Side-chain recognition in a minibinder for tRNA pseudouridine synthase B

The starting design was a helical minibinder of 63 residues, and its modelled complex left open where it sat on its target, tRNA pseudouridine synthase B from Bacteroidota. All structures and binding effects described here were computed, and experiments might show something different.

Target sequence, possibly a single domain of the enzyme: MTDEGIVFLIDKPYGWTSFDVVKKVRNALRVKKVGHAGTLDPLATGLLVVCAGKMTKQIDRYQSQEKEYEGTFVIGKTTESFDLEREIKDVSEIGHIQAEDLLAASTKLTGDLLQVPPMHSAIKKDGKRVYLAARKGETVEMDPRPVTVSDFEITGVNLPEVHFRIVCSKGTYIRSLARDFGELLGVGAYLSRLVRTRIGNLRLDDADQLPDLIEKLKEARHENP

Starting design, the first baseline: SKEYYIERIIGYIEKIQRNTRALIEALDAEKKQLFVILLLILNIEYYTKKLIEISEEFKEVIS

In silico complex, binder last:
């Protein structure tokens, strides 16, 4: 273990919380200070930056970096959370949707935006977490927040699936982009797949699979107690 | 900075290349998917427009 601490690039497994990954790493390292630098939703996968030891002082720097995502919006249907954590509901037929409509919608969602965060988020309002209120079925007013979407490329279409690559500022909720994309099209949408592929200059291609990392950490502990 | 503009120009070129290659494949396919073909054409047009715009900005910076 270096005195400077460690930064891990981890491919977060589907269904795990970011905190679950931190706990697993902390237990394998047997060190006290471990944190992550930017939450991924449980149903998202991809790049999670985990800092240990002195490198936990760098968490804010990684959190401030731009992010890149790949994923899929499903149009014509929606959910309360705008992802698959909530039940799918039909909104509209989509047979009238043209290629021009998709590009127009993505173009309007590119640039400097005022984004309304989703109710199912970790944001606090009036001293309480909005996510907990939304799980109880309570309604909370969400204030728009400035974000930047520097790139919103539609990379493929197999309707009702629309595949994308998005580059955006910290604090951008892709679930909110799903909502807004569906609203601009007039047919509703939800996020069915999300992968974070980059944080600043850090890339998913360089990340460890969690089980492999945990095994390496346990082996290193035995060889270097 | 000049590096910022160069990176943006290269990025748009790469997007155009990806969409052009995909368009050729879609046109060569036995079963043509008109929606996909039209989307790829629109993407190429869009990123070409962005490339022209950023190139004009670059000219201003280096003049």
């Amino acid at each position: 273990m270096t005195d400077e601490g460690i930064v891990f690039l981890i491919d977060k497994p589907y269904g795990w919380t970011s905190f679950d990954v931190v706990k697993k790493v902390r237990n394998a390292l047997r060190v006290k200070k471990v944190g992550h630098a930017g939450t991924l939703d449980p149903l998202a996968t991809g790049l999670l930056v985990v800092c240990a030891g002195k490198m936990t002082k760098q968490i804010d720097r990684y959190q401030s970096q731009e992010k890149e995502y790949e994923g899929t919006f499903v149009i014509g249907k929606t959910t309360e959370s705008f992802d698959l954590e909530r039940e799918i509901k039909d909104v509209s037929e989509i047979g009238h949707i043209q290629a021009e409509d998709l590009l127009a919608a993505s173009t309007k969602l590119t640039g400097d935006l005022l984004q309304v965060p989703p109710m199912h988020s970790a944001i606090k309002k009036d001293g309480k977490r909005v996510y907990l209120a939304a799980r109880k079925g309570e309604t909370v007013e969400m204030d728009p927040r400035p974000v930047t979407v520097s790139d919103f490329e539609i990379t493929g279409v197999n309707l009702p699936e629309v595949h994308f690559r998005i580059v955006c500022s910290k604090g951008t909720y892709i679930r909110s982009l799903a909502r807004d994309f569906g609203e601009l099209l007039g047919v509703g949408a939800y996020l069915s797949r999300l992968v974070r592929t980059r944080i600043g200059n850090l890339r998913l291609d360089d990340a460890d699979q969690l089980p492999d990392l945990i095994e390496k950490l346990k082996e290193a502990r035995h060889e270097n107690p | 900075s000049k590096e910022y503009y160069i990176e943006r120009i290269i990025g748009y070129i790469e997007k155009i290349q990806r969409n052009t290659r995909a368009l050729i494949e879609a046109l060569d396919a036995e079963k043509k998917q008109l929606f996909v073909i039209l989307l790829l054409i629109l993407n190429i047009e869009y990123y070409t427009k962005k490339l022209i715009e950023i190139s004009e900005e670059f000219k201003e910076v280096i003049s």

1. Binder Tyr46, in the second helix, was mutated to Glu. With the starting design's placement uncertain, the tyrosine had no assignable partners. The variant was predicted to bind worse. It too lacked a reliable position, so no contact explained the cost of exchanging the ring for a carboxylate.

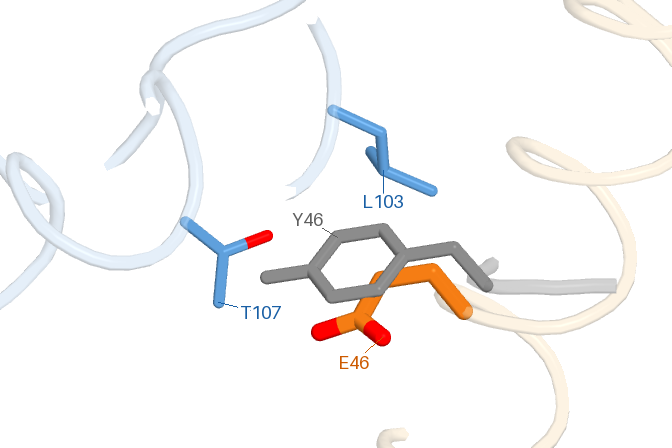
Binder Tyr46 to Glu, with the old side chain in gray, the new one in orange, and target Leu103 and Thr107 in blue. The close-ups each come from a single predicted structure, whose polar contacts are dashed; some don't hold up in repeat predictions, and the text doesn't count them.

2. The mutation Tyr47 to Lys changed the neighboring binder residue, whose contacts were equally undefined. Predicted binding was worse than for the baseline. The complex remained uncertain and offered no structural reason.

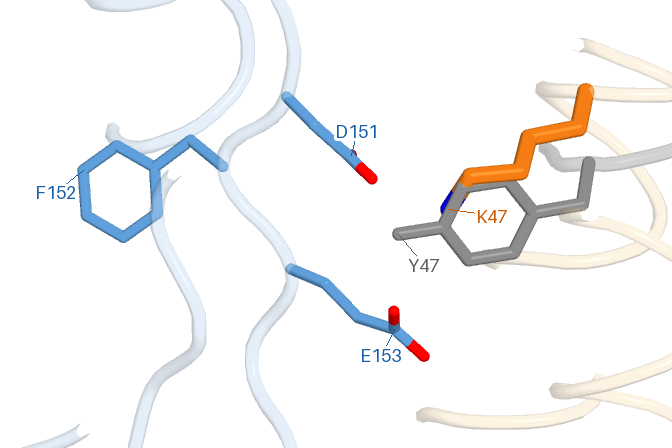
Binder Tyr47 to Lys, with target Asp151, Phe152 and Glu153.

3. Leu39 to Glu put an acid in place of a hydrophobic residue of the binder's second helix, again one without established partners. This variant was expected to bind worse. Loss of nonpolar surface may have mattered, but neither complex was dependable enough to tell.

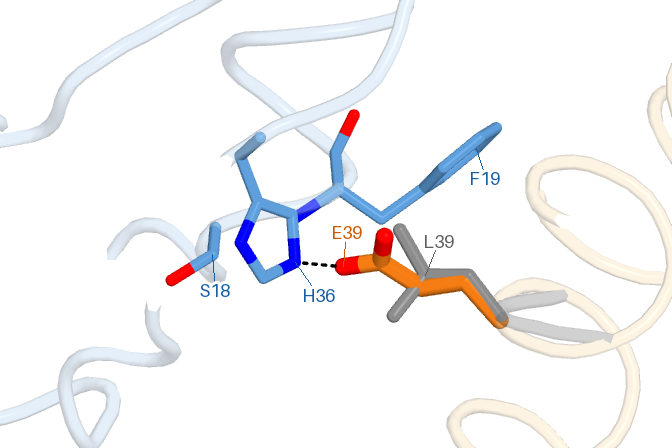
Binder Leu39 to Glu, with the old binder laid onto the new pose and target Ser18, Phe19 and His36 drawn.

4. Binder Val36, also in the second helix and without defined contacts, was mutated to Asn. The variant was predicted to bind far better and became the baseline. The binder now had a definite position, with Asn36 resting against target Val157 and hydrogen bonding to its backbone. An amide can pair with an exposed peptide group of a strand, as valine's side chain cannot, and this probably helped fix the helix in place.

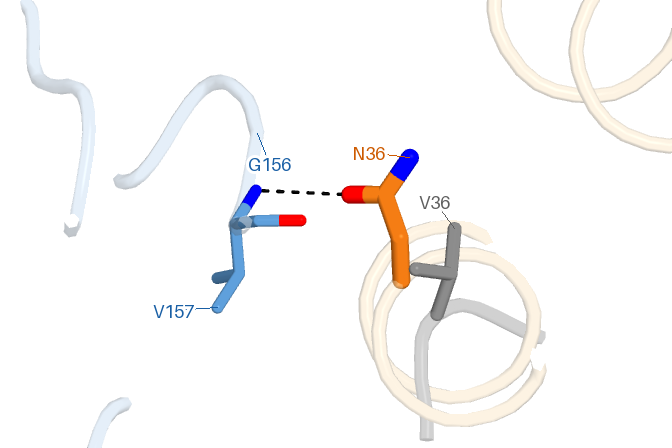
Binder Val36 to Asn, with target Gly156 and Val157.

5. Phe35 to Arg replaced a ring on the binder's second helix that lay against target Ile97, Gln98, Ala99, Leu102, Val157 and Leu159. Modelled binding was far worse, and the binder could no longer be placed reliably. This largely nonpolar patch presumably offered little compensation for stripping water from a charged group.

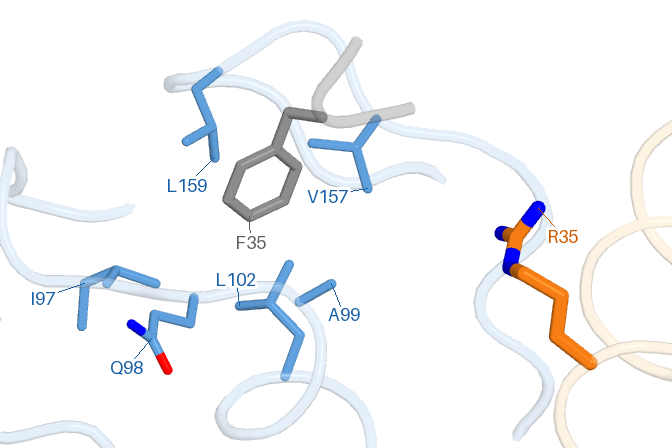
Binder Phe35 to Arg, laid onto the earlier design's pose, with target Ile97, Gln98, Ala99, Leu102, Val157 and Leu159.

6. In the binder's first helix, Arg18 formed a salt bridge with target Glu153 while lying near the like charge of target Arg165. With Arg18 to Glu, the design was predicted to bind far worse, and its position became uncertain. Reversing the charge probably turned attraction to Glu153 into repulsion, outweighing any benefit near Arg165.

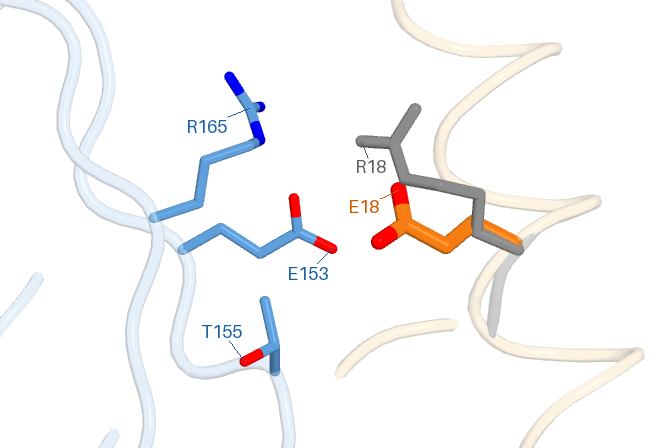
Binder Arg18 to Glu, laid onto the earlier design's pose, with target Glu153, Thr155 and Arg165.

7. Phe35 to Tyr added a hydroxyl to the binder ring seated among target Leu102, Val157, Leu159 and their neighbors. The prediction was for far worse binding, with no trustworthy arrangement of the complex. Aromatic character alone was apparently insufficient: the hydroxyl may have lacked room or a hydrogen-bond partner.

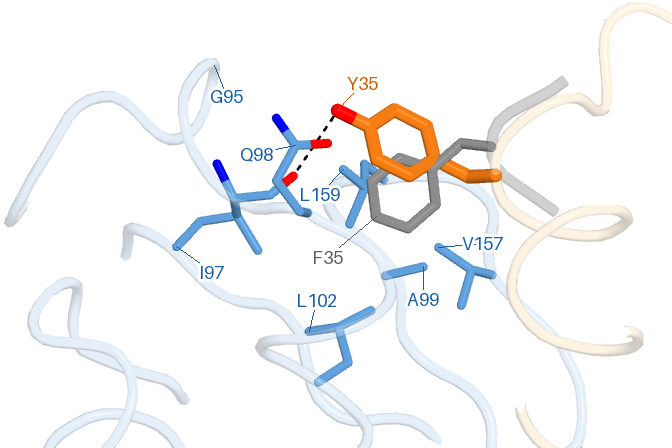
Binder Phe35 to Tyr, with target Gly95, Ile97, Gln98, Ala99, Leu102, Val157 and Leu159.

8. Binder Leu39, which in this baseline contacted target Ile154 and Val157, was mutated to Asp. The variant was computed to bind far worse and lost its defined placement. A carboxylate was probably a poor cover for these hydrophobic strand residues, a reading consistent with the earlier result for Glu.

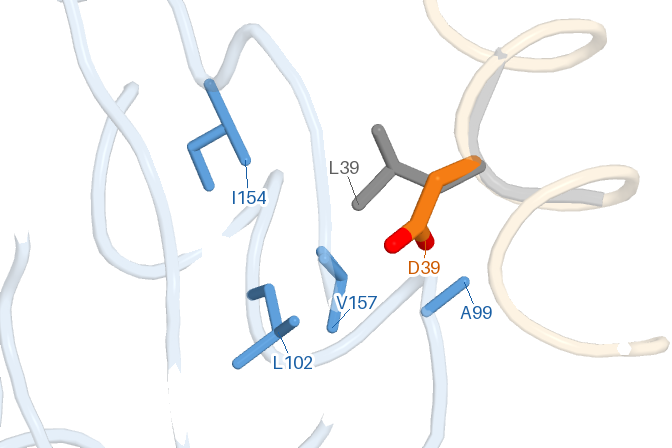
Binder Leu39 to Asp, laid onto the earlier design's pose, with target Ala99, Leu102, Ile154 and Val157.

9. Lys15 to Arg altered a residue of the binder's first helix that made a salt bridge with target Asp151, close to target Arg165. This variant was predicted to bind worse. Arg15 kept the bridge and lay against Asp151. Elsewhere, binder Asn36 shifted its packing from target Val157 to Gly156, binder Leu39 reached target Ala99, and binder Tyr47 hydrogen bonded to Asp151. A bulkier cation beside Arg165 may have cost more than these contacts returned.

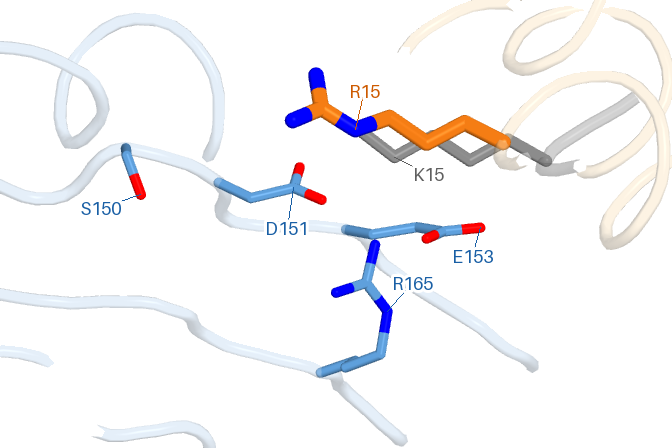
Binder Lys15 to Arg, with target Ser150, Asp151, Glu153 and Arg165.

10. Asn43, in the binder's second helix, hydrogen bonded to the backbone of target Ile154 and was mutated to the similarly shaped Asp. Far worse binding was predicted, and no new contacts could be assigned with confidence. The amide had probably donated a hydrogen bond to a backbone carbonyl, which a carboxylate cannot do.

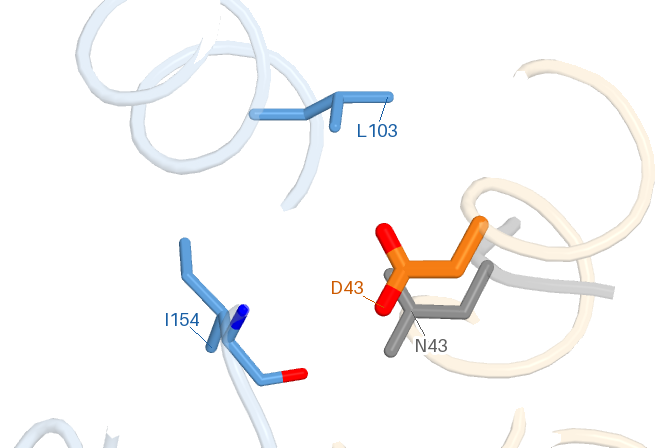
Binder Asn43 to Asp, with target Leu103 and Ile154.

11. Asn19 to Lys placed a positive charge where the binder's first helix hydrogen bonded to target Glu153. The variant was expected to bind far worse and had no settled position. Although lysine complements glutamate in charge, its length may have spoiled the geometry of a contact suited to a short amide.

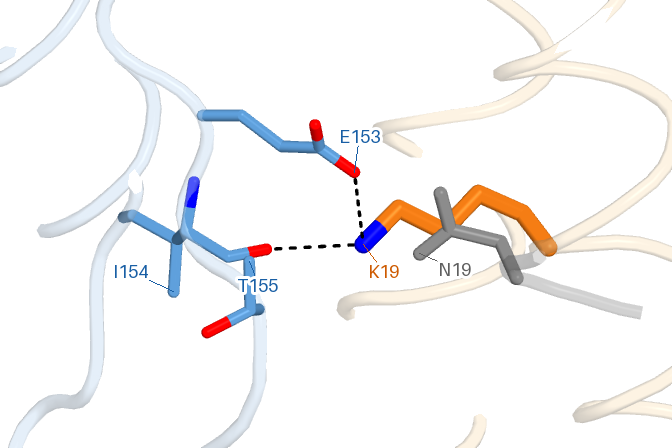
Binder Asn19 to Lys, with target Glu153, Ile154 and Thr155.

12. Phe35 to Gln substituted a neutral, flexible side chain for the binder ring on the patch around target Leu102 and Val157. Predicted binding was far worse, and the complex was poorly defined. Taken with Arg and Tyr, this suggested that the patch favored a large, wholly nonpolar side chain.

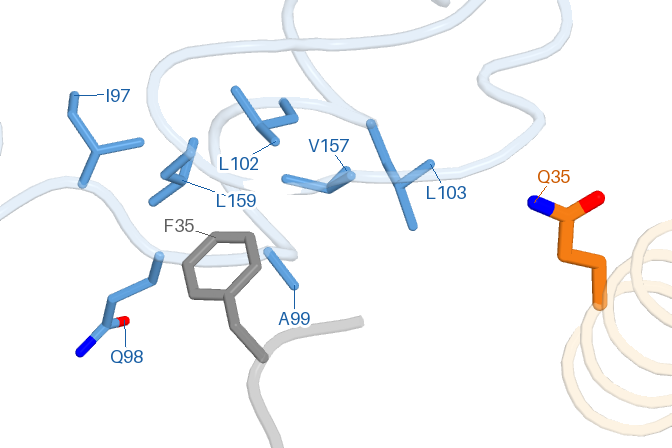
Binder Phe35 to Gln, laid onto the earlier design's pose, with target Ile97, Gln98, Ala99, Leu102, Leu103, Val157 and Leu159.

13. Binder Leu40, a second-helix residue in slight contact with target Thr155, was mutated to Tyr. The resulting design was predicted to bind better and became the baseline, retaining Asn36. Tyr40 hydrogen bonded to the backbone of Thr155. Binder Leu39 also moved its packing from target Val157 to Gly156, and binder Tyr47 gained a hydrogen bond to target Asp151. Tyrosine's reach and polar tip probably let it use a backbone group that leucine could not.

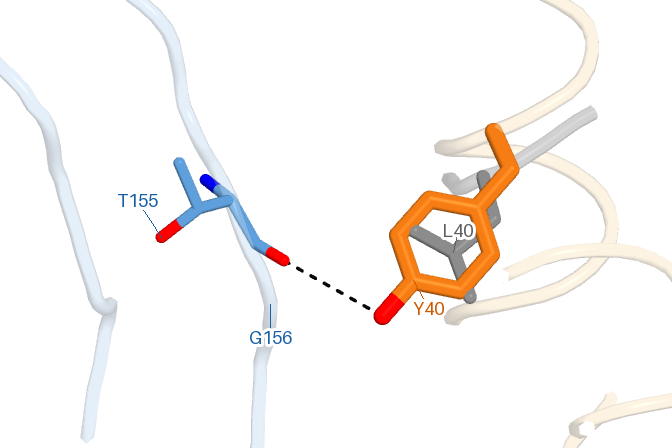
Binder Leu40 to Tyr, with target Thr155 and Gly156.

14. Leu42 to Ala shortened a side chain of the binder's second helix that rested on Ala99, Glu100 and Leu103 of a target helix. The variant was modelled as binding far worse. Ala42 only grazed Leu103. Although binder Tyr40 gained contact with target Gly156, binder Leu38 left target Ala99 and binder Tyr47 lost its bond to target Asp151. A methyl group was probably too small to fill the space between the helices.

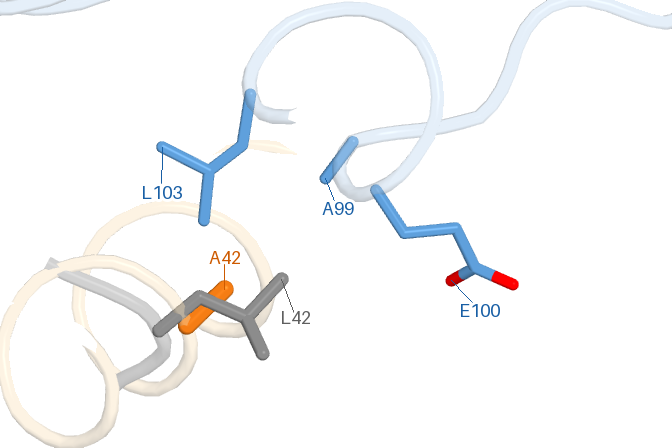
Binder Leu42 to Ala, with target Ala99, Glu100 and Leu103.

15. Binder Leu38, which touched target Ala99 from the second helix, was mutated to Lys. Predicted binding was essentially unchanged, and the baseline kept leucine. Lys38 lay against target Ala99 and Glu100 and formed a salt bridge with the latter. Its methylene groups may have stood in for leucine, while the ion pair roughly repaid the cost of desolvation and lost mobility.

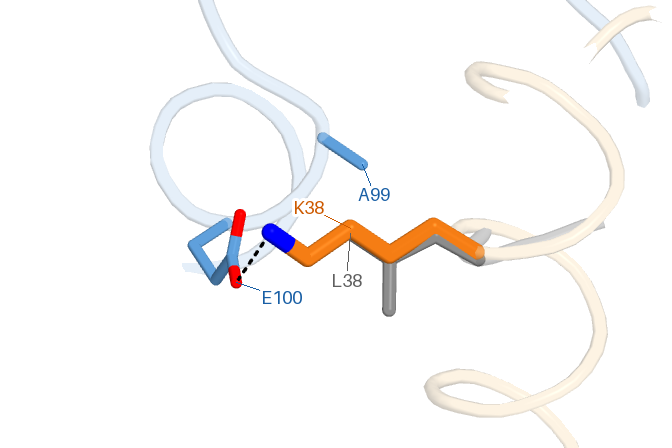
Binder Leu38 to Lys, with target Ala99 and Glu100.

16. Lys15 to Ser put a small, neutral residue where the binder's lysine paired with target Asp151 near target Arg165. The variant was predicted to bind better, and the mutation was kept. The salt bridge was gone, but Ser15 hydrogen bonded to Arg165, and binder Arg18 now packed against that arginine too. Trading repulsion for a hydrogen bond was the likely benefit, in keeping with the poorer result for Arg15.

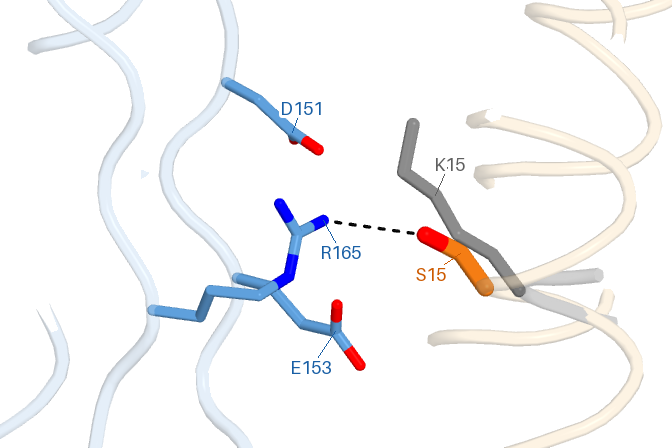
Binder Lys15 to Ser, with target Asp151, Glu153 and Arg165.

The best design combined Val36 to Asn, Leu40 to Tyr and Lys15 to Ser. It had a confidently modelled interface and was predicted to bind far better than the starting design.

Final sequence: SKEYYIERIIGYIESIQRNTRALIEALDAEKKQLFNILLYILNIEYYTKKLIEISEEFKEVIS

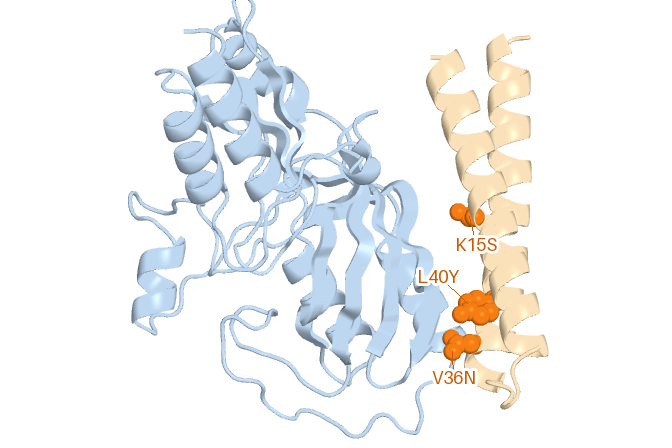
The whole final complex, with the target in pale blue, the binder in pale orange, and the side chains that differ from the start as orange spheres.

Against this target, the predictions favored a helix that combined nonpolar packing with hydrogen bonds to a strand backbone. On the binder, that meant Phe35 on the patch around target Leu102, Val157 and Leu159, a hydrophobic Leu39 against target Ile154, and the bulk of Leu42 against target Ala99 and Glu100. The neutral polar groups of binder Asn36, Tyr40 and Asn43 engaged the target backbone at Val157, Thr155 and Ile154, respectively. Binder position 38 accepted either Leu or Lys.

At the target's charged cluster, the predictions favored binder Arg18 and Asn19 opposite Glu153, Tyr47 opposite Asp151, and a small, uncharged Ser15 beside Arg165. They disfavored added polarity at binder position 35, acids at 18, 39 or 43, lysine at 19, a long cation at 15, and truncation at 42. Glu46 and Lys47 were also disfavored, although both were tried only in the starting design, whose placement was uncertain.